# Editing a nanobody against a DUF4176 domain-containing protein

The surface this nanobody covers, on a DUF4176 domain-containing protein from Eubacteriales, comprises an exposed strand edge, a neighbouring helix and loops bearing charged residues. All structures and binding outcomes described here are computed rather than measured.

Target sequence: MEKVEFLPLGSIVVINGGVKKYMIIARGLNVNLGNKQVFFDYGACRYPEGMEGDQVMYFQHEDIAKIIFNGFNDEDNEMMIKNINNQLSVTKLERANVKELKAEMEVSNG

Starting nanobody: DVQLVESGGGLVQPGGSLRLSCAASGFTFSNYDMGWFRQAPGKEREFIGAINDDTGTTYYADSEQGRFTISRDNSKNTLYLQMNSLRPEDTAVYYCAKARFLIAGVVYPGNFAYWGQGTLVTVSS

The two are predicted to dock like this:
Amino acid sequence: MEKVEFLPLGSIVVINGGVKKYMIIARGLNVNLGNKQVFFDYGACRYPEGMEGDQVMYFQHEDIAKIIFNGFNDEDNEMMIKNINNQLSVTKLERANVKELKAEMEVSNG
Amino acid sequence: DVQLVESGGGLVQPGGSLRLSCAASGFTFSNYDMGWFRQAPGKEREFIGAINDDTGTTYYADSEQGRFTISRDNSKNTLYLQMNSLRPEDTAVYYCAKARFLIAGVVYPGNFAYWGQGTLVTVSS
């Protein structure tokens, strides 16, 4: 399984198609989308607001349009990234694909 | 606490137009995807469409393409539904809804969890 080059927590990014800034606060997430459970590389809150209630944006590394700021990187971060990539190599969950989710949504709304 | 209050419903003749409003409070309106649903008598609640919080991109159910337009005014914390060429089949209670969380580039109807009380639209001669 191909490894993800995870950004550090606290990294600030802009997502493809948008202009809002998001700060990465979580990595390697299993998310329930009703009829299935899927894996996301990142969960982020709005920058500079931070967490407000259930305000979380889920996305994959390839959904990032621009990296504004790289967060703090140390040995603990590198070990955590290794652990997440090990989880990816053994999980049965599919990594969510935004294009496939969009197509699935359009059909189900028919 | 999340509150959504729909208004603008009423009696309209076939072929007519209505503009529904949804006043939102208790959350940062500009940070959430918002959507419209409706429920006709004796039927399941159905998705009409939604609007993304960042891009402003709108998404519509295939059955409603071209007649309905969703917009938002973040300065007024208000969501709108413009309905044109109304038909008797559009008779329903219309609900405003707020998304639970966000997924990049996707508006997912199953992700809407907070609902208003609804506003009745009746399309009849």

Numbering is sequential along each chain. Initially, the binder's CDR3 loop pairs its backbone with target Val56 and Tyr58, while CDR1 and CDR2 meet the region around target Lys20 and Arg46. Each design is made from, and compared with, the best so far, called the baseline.

## Arginine 100 to valine

The arginine 100 to valine design is likely to bind less avidly than the baseline. Binder Arg100 only grazes target Asp54, and the edited complex cannot be modelled reliably, so the contacts leave the loss unexplained.

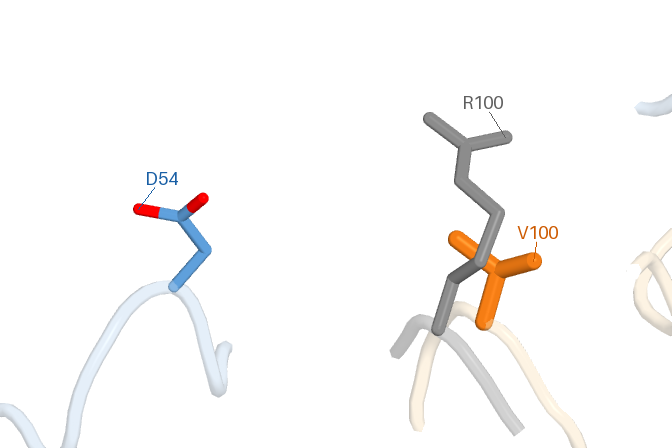
Arginine 100 to valine near target Asp54, with the old side chain gray, the new one orange and the target's residues blue. Each close-up shows one of several predicted models, with close polar atoms joined by dashes; the description keeps to bonds found in a majority of the models.

## Isoleucine 103 to leucine and glycine 105 to alanine

Isoleucine 103 to leucine with glycine 105 to alanine is predicted to render the binder less potent. Binder Ile103 rests against target Phe40, and Gly105 skims target Val98 and Lys102. No dependable structure emerges, and neither edit can be singled out.

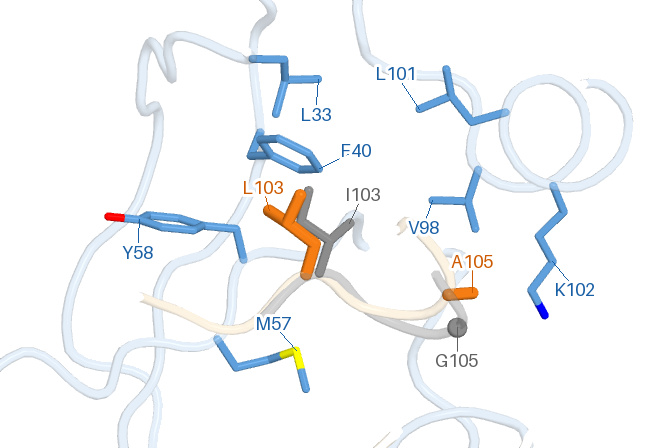
Isoleucine 103 to leucine and glycine 105 to alanine, with target Phe40, Val98 and Lys102.

## Alanine 104 to methionine

According to the prediction, the alanine 104 to methionine design binds worse than the baseline. Binder Ala104 pairs its backbone with target Tyr58 and fits against Phe59 and Asp63. Methionine's placement is uncertain, but it may be too long for this space.

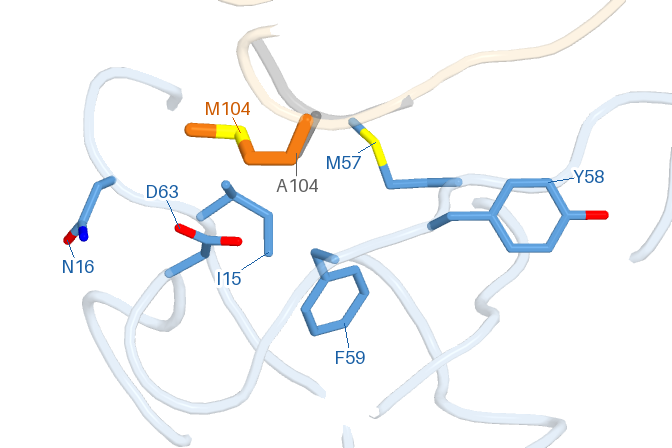
Alanine 104 to methionine beside target Tyr58, Phe59 and Asp63.

## Isoleucine 103 to alanine

For isoleucine 103 to alanine, the finding is that predicted binding deteriorates. The new complex is unresolved, but a methyl group probably cannot replace isoleucine's hydrophobic contact with target Phe40.

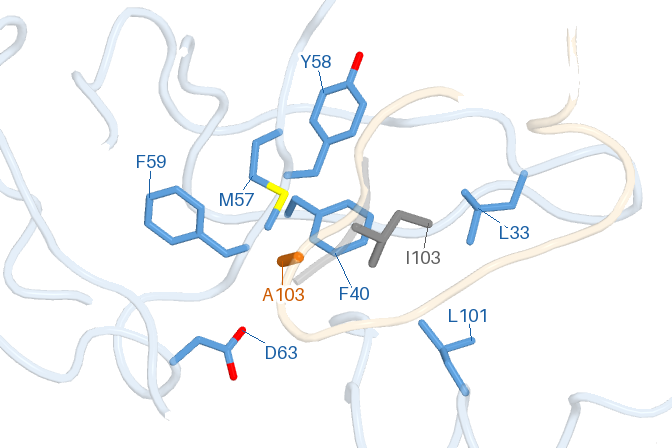
Isoleucine 103 to alanine near target Leu33, Phe40 and Leu101.

## Leucine 102 to tyrosine and isoleucine 103 to phenylalanine

With leucine 102 to tyrosine and isoleucine 103 to phenylalanine, predicted recognition of the target is poorer. The original side chains lie against target Met57 and Phe40, respectively. Aromatic rings might crowd the strand pairing, although no reliable model shows this.

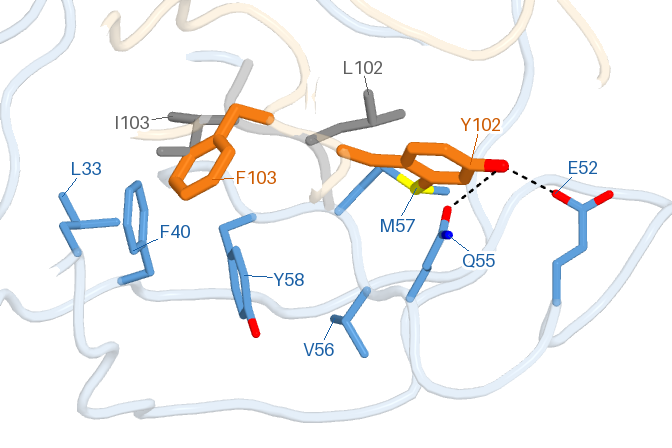
Leucine 102 to tyrosine and isoleucine 103 to phenylalanine, with target Phe40, Met57 and Tyr58.

## Asparagine 31 to aspartate and alanine 104 to valine

Combining asparagine 31 to aspartate with alanine 104 to valine is expected to make binding less avid. Binder Asn31 hydrogen-bonds to target Arg46, which aspartate could in principle complement, while branched valine may crowd target Phe59. The arrangement is too uncertain to separate these effects. The starting nanobody remains the baseline.

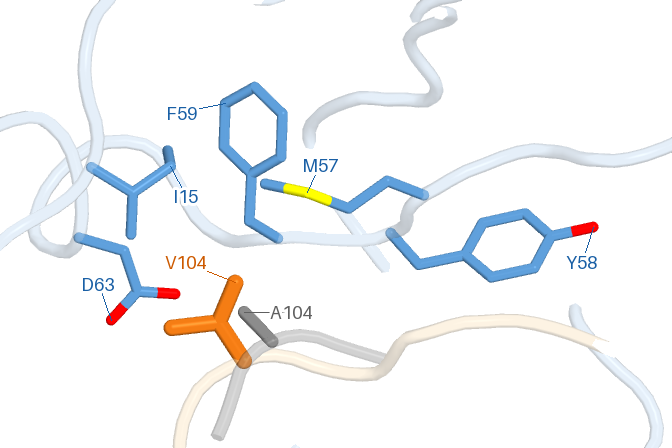
Alanine 104 to valine beside target Tyr58, Phe59 and Asp63.

## Tyrosine 32 to serine and alanine 104 to glycine

Tyrosine 32 to serine with alanine 104 to glycine is predicted to render the binder more potent. Binder Ser32 hydrogen-bonds to target Gln55, against which tyrosine merely rests. Glycine gives up contact with target Phe59 and Asp63 but keeps the backbone bond to Tyr58, perhaps with less crowding.

Elsewhere, binder Arg100 gains a bond to the backbone of target Asn32, while binder Thr28 and Tyr108 lose hydrogen bonds. Both edits are carried forward, their separate contributions unknown.

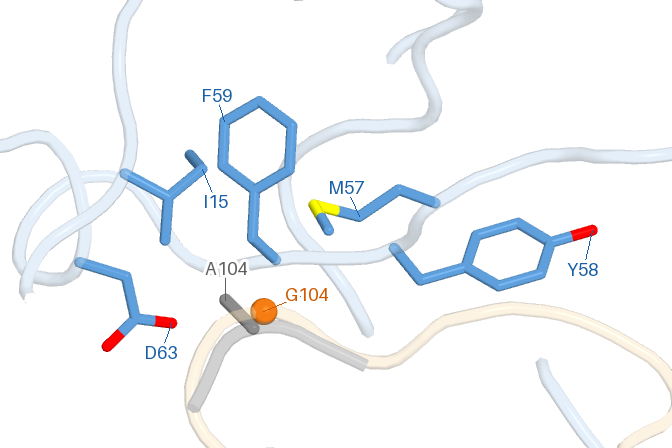
Alanine 104 to glycine beside target Tyr58, Phe59 and Asp63.

## Proline 109 to lysine

According to the prediction, the proline 109 to lysine design binds better than the baseline. Either residue contacts target Met105, and binder Tyr59 now reaches target Val107. Lysine's long, flexible side chain may suit the end of this helix, which carries acidic residues. The edit joins the baseline.

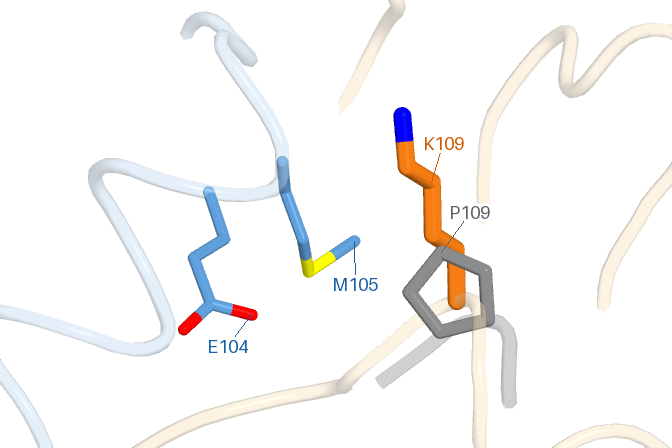
Proline 109 to lysine near target Glu104 and Met105.

## Glycine 104 to threonine and tyrosine 108 to phenylalanine

For glycine 104 to threonine with tyrosine 108 to phenylalanine, predicted binding deteriorates sharply. Threonine adds contacts with target Ile15, Phe59 and Asp63. Phenylalanine lacks the hydroxyl, and loses both the hydrogen bond to target Glu104 and contact with target Leu101. Crowding at the strand, a looser hold on the helix, or both could be responsible.

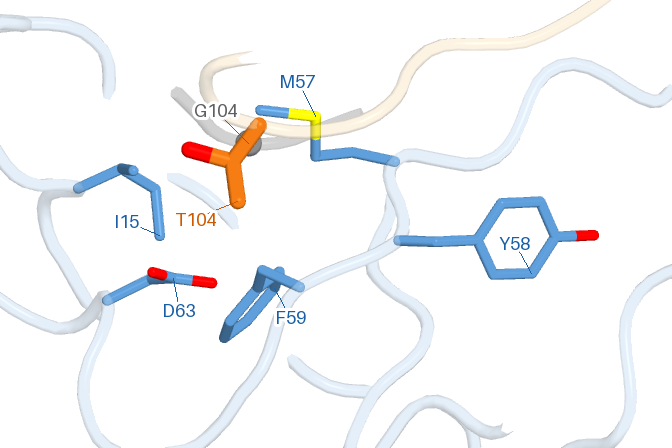
Glycine 104 to threonine among target Ile15, Phe59 and Asp63.

## Serine 32 to leucine and tyrosine 108 to leucine

With serine 32 to leucine and tyrosine 108 to leucine, modelled recognition is far poorer. Leucine side chains cannot form the hydrogen bonds to target Gln55 and Glu104. Binder Leu108 also loses target Leu33 and Met105, retaining only Leu101, which suggests that a broad ring is needed to span this patch.

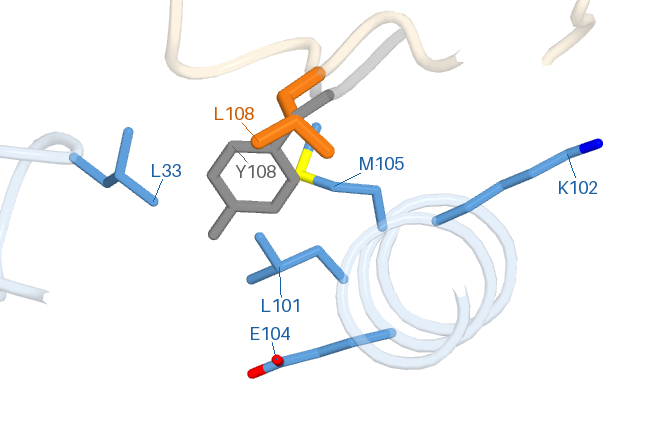
Tyrosine 108 to leucine, with target Leu33, Leu101, Glu104 and Met105.

## Threonine 57 to tyrosine and lysine 109 to glycine

The design with threonine 57 to tyrosine and lysine 109 to glycine is expected to bind less avidly. Binder Thr57 hardly reaches target Asn109, and tyrosine finds no lasting partner. Glycine largely relinquishes target Met105, and binder Tyr59 leaves target Val107, so reduced contact with the helix is a plausible cause.

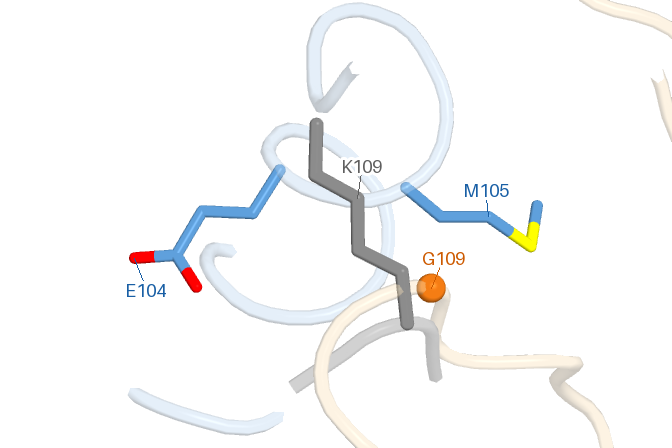
Lysine 109 to glycine near target Glu104 and Met105.

## Glycine 110 to glutamate

Glycine 110 to glutamate is predicted to leave the binder about equally potent. Glycine only brushes target Gly34, and glutamate makes no persistent contact. Binder Asp53 gains a salt bridge to target Lys20 while binder Tyr59 loses target Val107, changes that may offset each other. The baseline is unchanged.

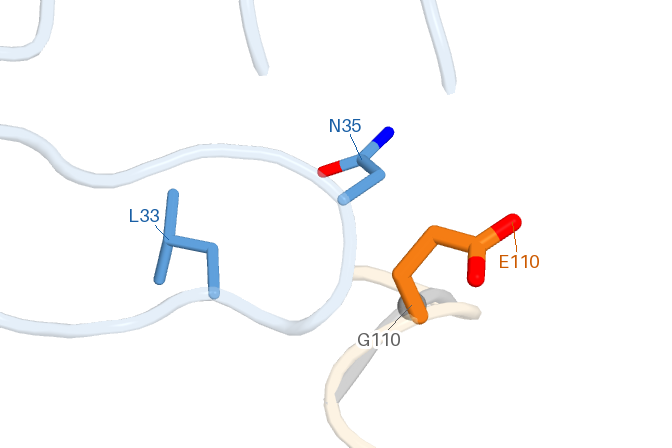
Glycine 110 to glutamate near target Leu33 and Asn35.

## Asparagine 31 to glutamine and isoleucine 103 to methionine

According to the prediction, the design with asparagine 31 to glutamine and isoleucine 103 to methionine binds worse. Glutamine bonds to target Glu52 but forfeits hydrogen bonds to Arg46 and Gln55. Methionine keeps target Phe40 and Leu101 and adds Leu33, while binder Arg100 loses its bond to target Asn32. The extra packing apparently fails to compensate for the disturbed polar network.

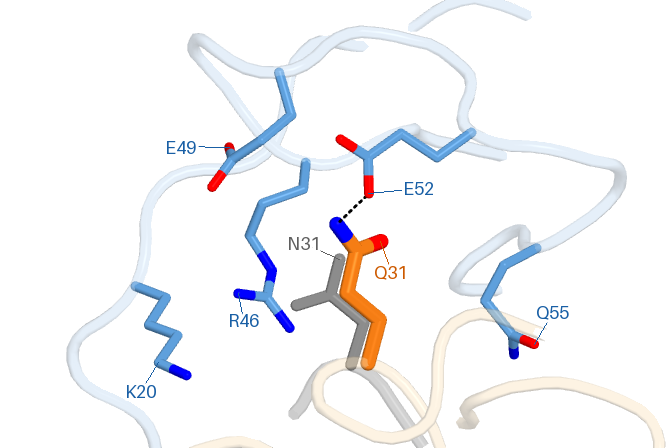
Asparagine 31 to glutamine among target Arg46, Glu52 and Gln55.

## Glycine 110 to glutamate and alanine 113 to glycine

For glycine 110 to glutamate with alanine 113 to glycine, the finding is that predicted binding improves. Binder Glu110 now rests on target Asn35, and binder Arg100 bonds to the backbone of target Leu33. Target Lys20 gains a hydrogen bond from binder Asn31 and a salt bridge with Asp53.

Binder position 113 has no stable target contact before or after. Because the glutamate alone is about neutral, Gly113 appears to matter, alone or jointly, perhaps by letting CDR3 settle differently. Both edits enter the baseline.

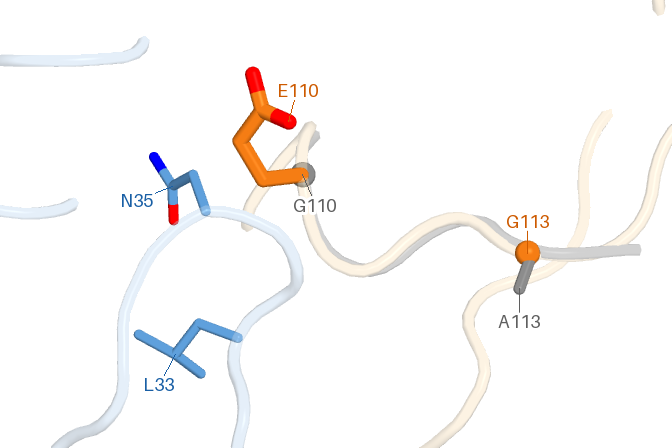
Glycine 110 to glutamate and alanine 113 to glycine, with target Leu33 and Asn35.

## Valine 107 to phenylalanine

In the valine 107 to phenylalanine design, predicted recognition is much poorer. The ring lies against target Met105, which valine scarcely reaches. However, binder Tyr108 and Glu110 lose their interactions with target Asn35, and binder Arg100 its bond to target Leu33. Accommodating the ring may displace its neighbours.

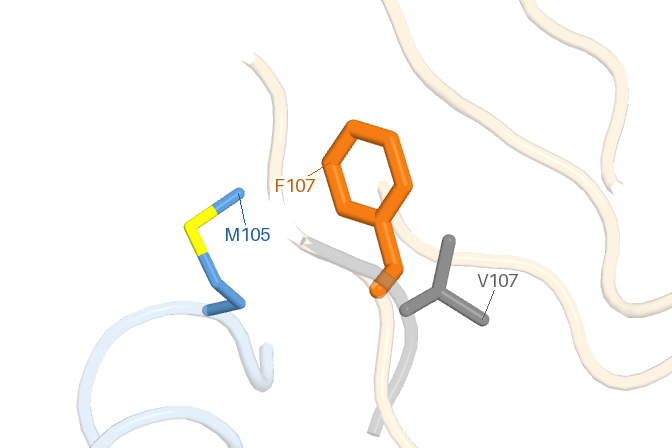
Valine 107 to phenylalanine beside target Met105.

## Valine 106 to phenylalanine and lysine 109 to proline

The design with valine 106 to phenylalanine and lysine 109 to proline is expected to bind far less avidly. Valine nestles among target Val98, Leu101 and Lys102, whereas phenylalanine, possibly too bulky, keeps only Lys102. Proline removes the hydrogen bond and packing that lysine now makes with target Ser108. Either loss could contribute.

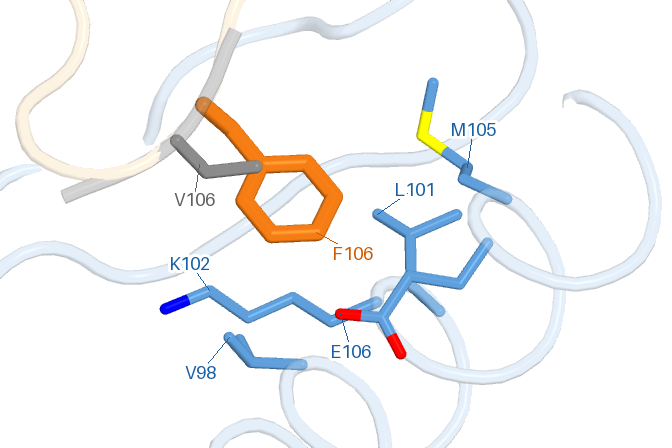
Valine 106 to phenylalanine, with target Val98, Leu101 and Lys102.

## Leucine 102 to isoleucine

Leucine 102 to isoleucine is predicted to render the binder far less potent. Backbone pairing with target Val56 and Tyr58 survives, as does contact with Met57, but packing against target Tyr22 disappears. Binder Arg100, Val106 and Tyr108 also lose contacts. Since the residues are isomers, shape is the likely issue: isoleucine branches nearer the backbone.

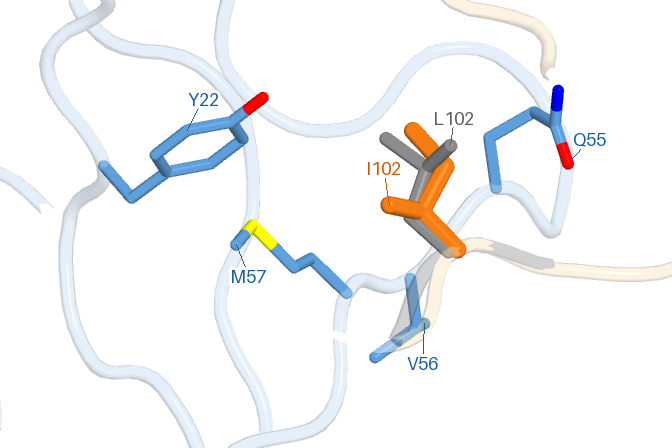
Leucine 102 to isoleucine near target Tyr22, Val56 and Met57.

## Phenylalanine 101 to tyrosine and lysine 109 to isoleucine

According to the prediction, the design with phenylalanine 101 to tyrosine and lysine 109 to isoleucine binds far worse. Tyrosine keeps the contacts with target Val31, Leu33 and Tyr58 and bonds to the backbone of Asn32. It may thereby displace binder Arg100, which loses its bonds to that loop. Isoleucine meanwhile exchanges lysine's bond to target Ser108 for contact with Met105, so the cause remains ambiguous.

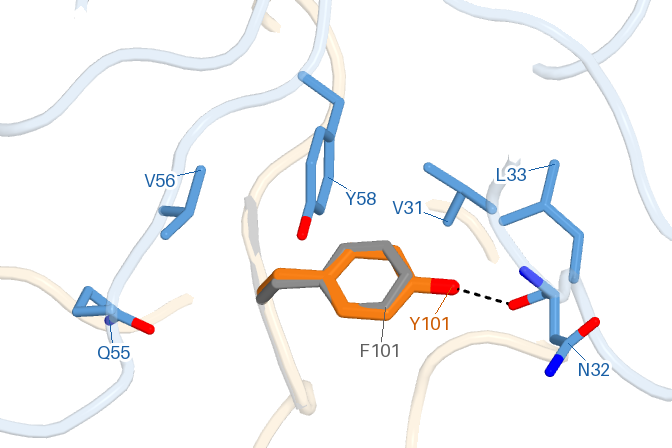
Phenylalanine 101 to tyrosine among target Val31, Asn32, Leu33 and Tyr58.

## Leucine 102 to valine

For leucine 102 to valine, predicted binding deteriorates greatly. Like isoleucine, valine preserves the backbone pairing and contact with target Met57 but misses Tyr22, and binder Arg100 again loses its bond to target Leu33. The parallel suggests that leucine's reach helps seat the whole loop. The baseline keeps its leucine.

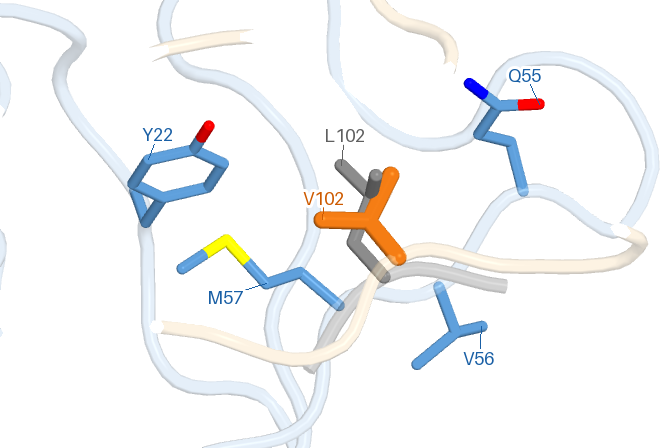
Leucine 102 to valine near target Tyr22, Val56 and Met57.

## The resulting nanobody and the target's preferences

The best design combines tyrosine 32 to serine, alanine 104 to glycine, proline 109 to lysine, glycine 110 to glutamate and alanine 113 to glycine. It is predicted to bind far better than the starting nanobody, with moderate confidence in the modelled interface.

Final sequence: DVQLVESGGGLVQPGGSLRLSCAASGFTFSNSDMGWFRQAPGKEREFIGAINDDTGTTYYADSEQGRFTISRDNSKNTLYLQMNSLRPEDTAVYYCAKARFLIGGVVYKENFGYWGQGTLVTVSS

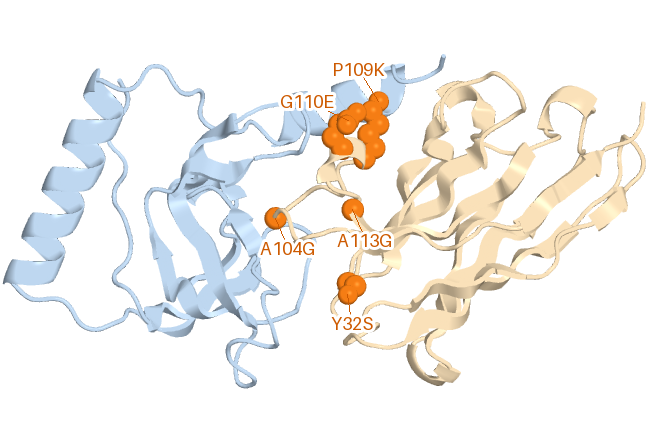
The final complex, with the target pale blue, the binder pale orange and side chains that differ from the start as orange spheres.

The predictions favor a CDR3 that pairs with the target's strand through binder positions 102 and 104, surrounded by closely fitted hydrophobic side chains. The clearest preference is for leucine at 102, reaching target Tyr22 and Met57. Binder Phe101 covers target Val31, Leu33 and Tyr58, binder Ile103 meets target Phe40, and compact valines suit binder positions 106 and 107 beside the helix.

Around this core, they favor binder Arg100 bonding to the target's backbone and Lys109 at the end of the helix. Paired edits suggest, less firmly, small polar residues at binder positions 31 and 32, glycine at 104 and 113, and tyrosine at 108. Glutamate at 110 is favored only alongside Gly113. Binder Asp53 and Asp54 hold the target's Lys20 loop, though neither is varied.

The predictions disfavor bulk at binder position 104, branching near the backbone at 102, truncation at 103 and aromatic rings at 106 or 107. On this surface, added packing tends not to help when it costs existing hydrogen bonds.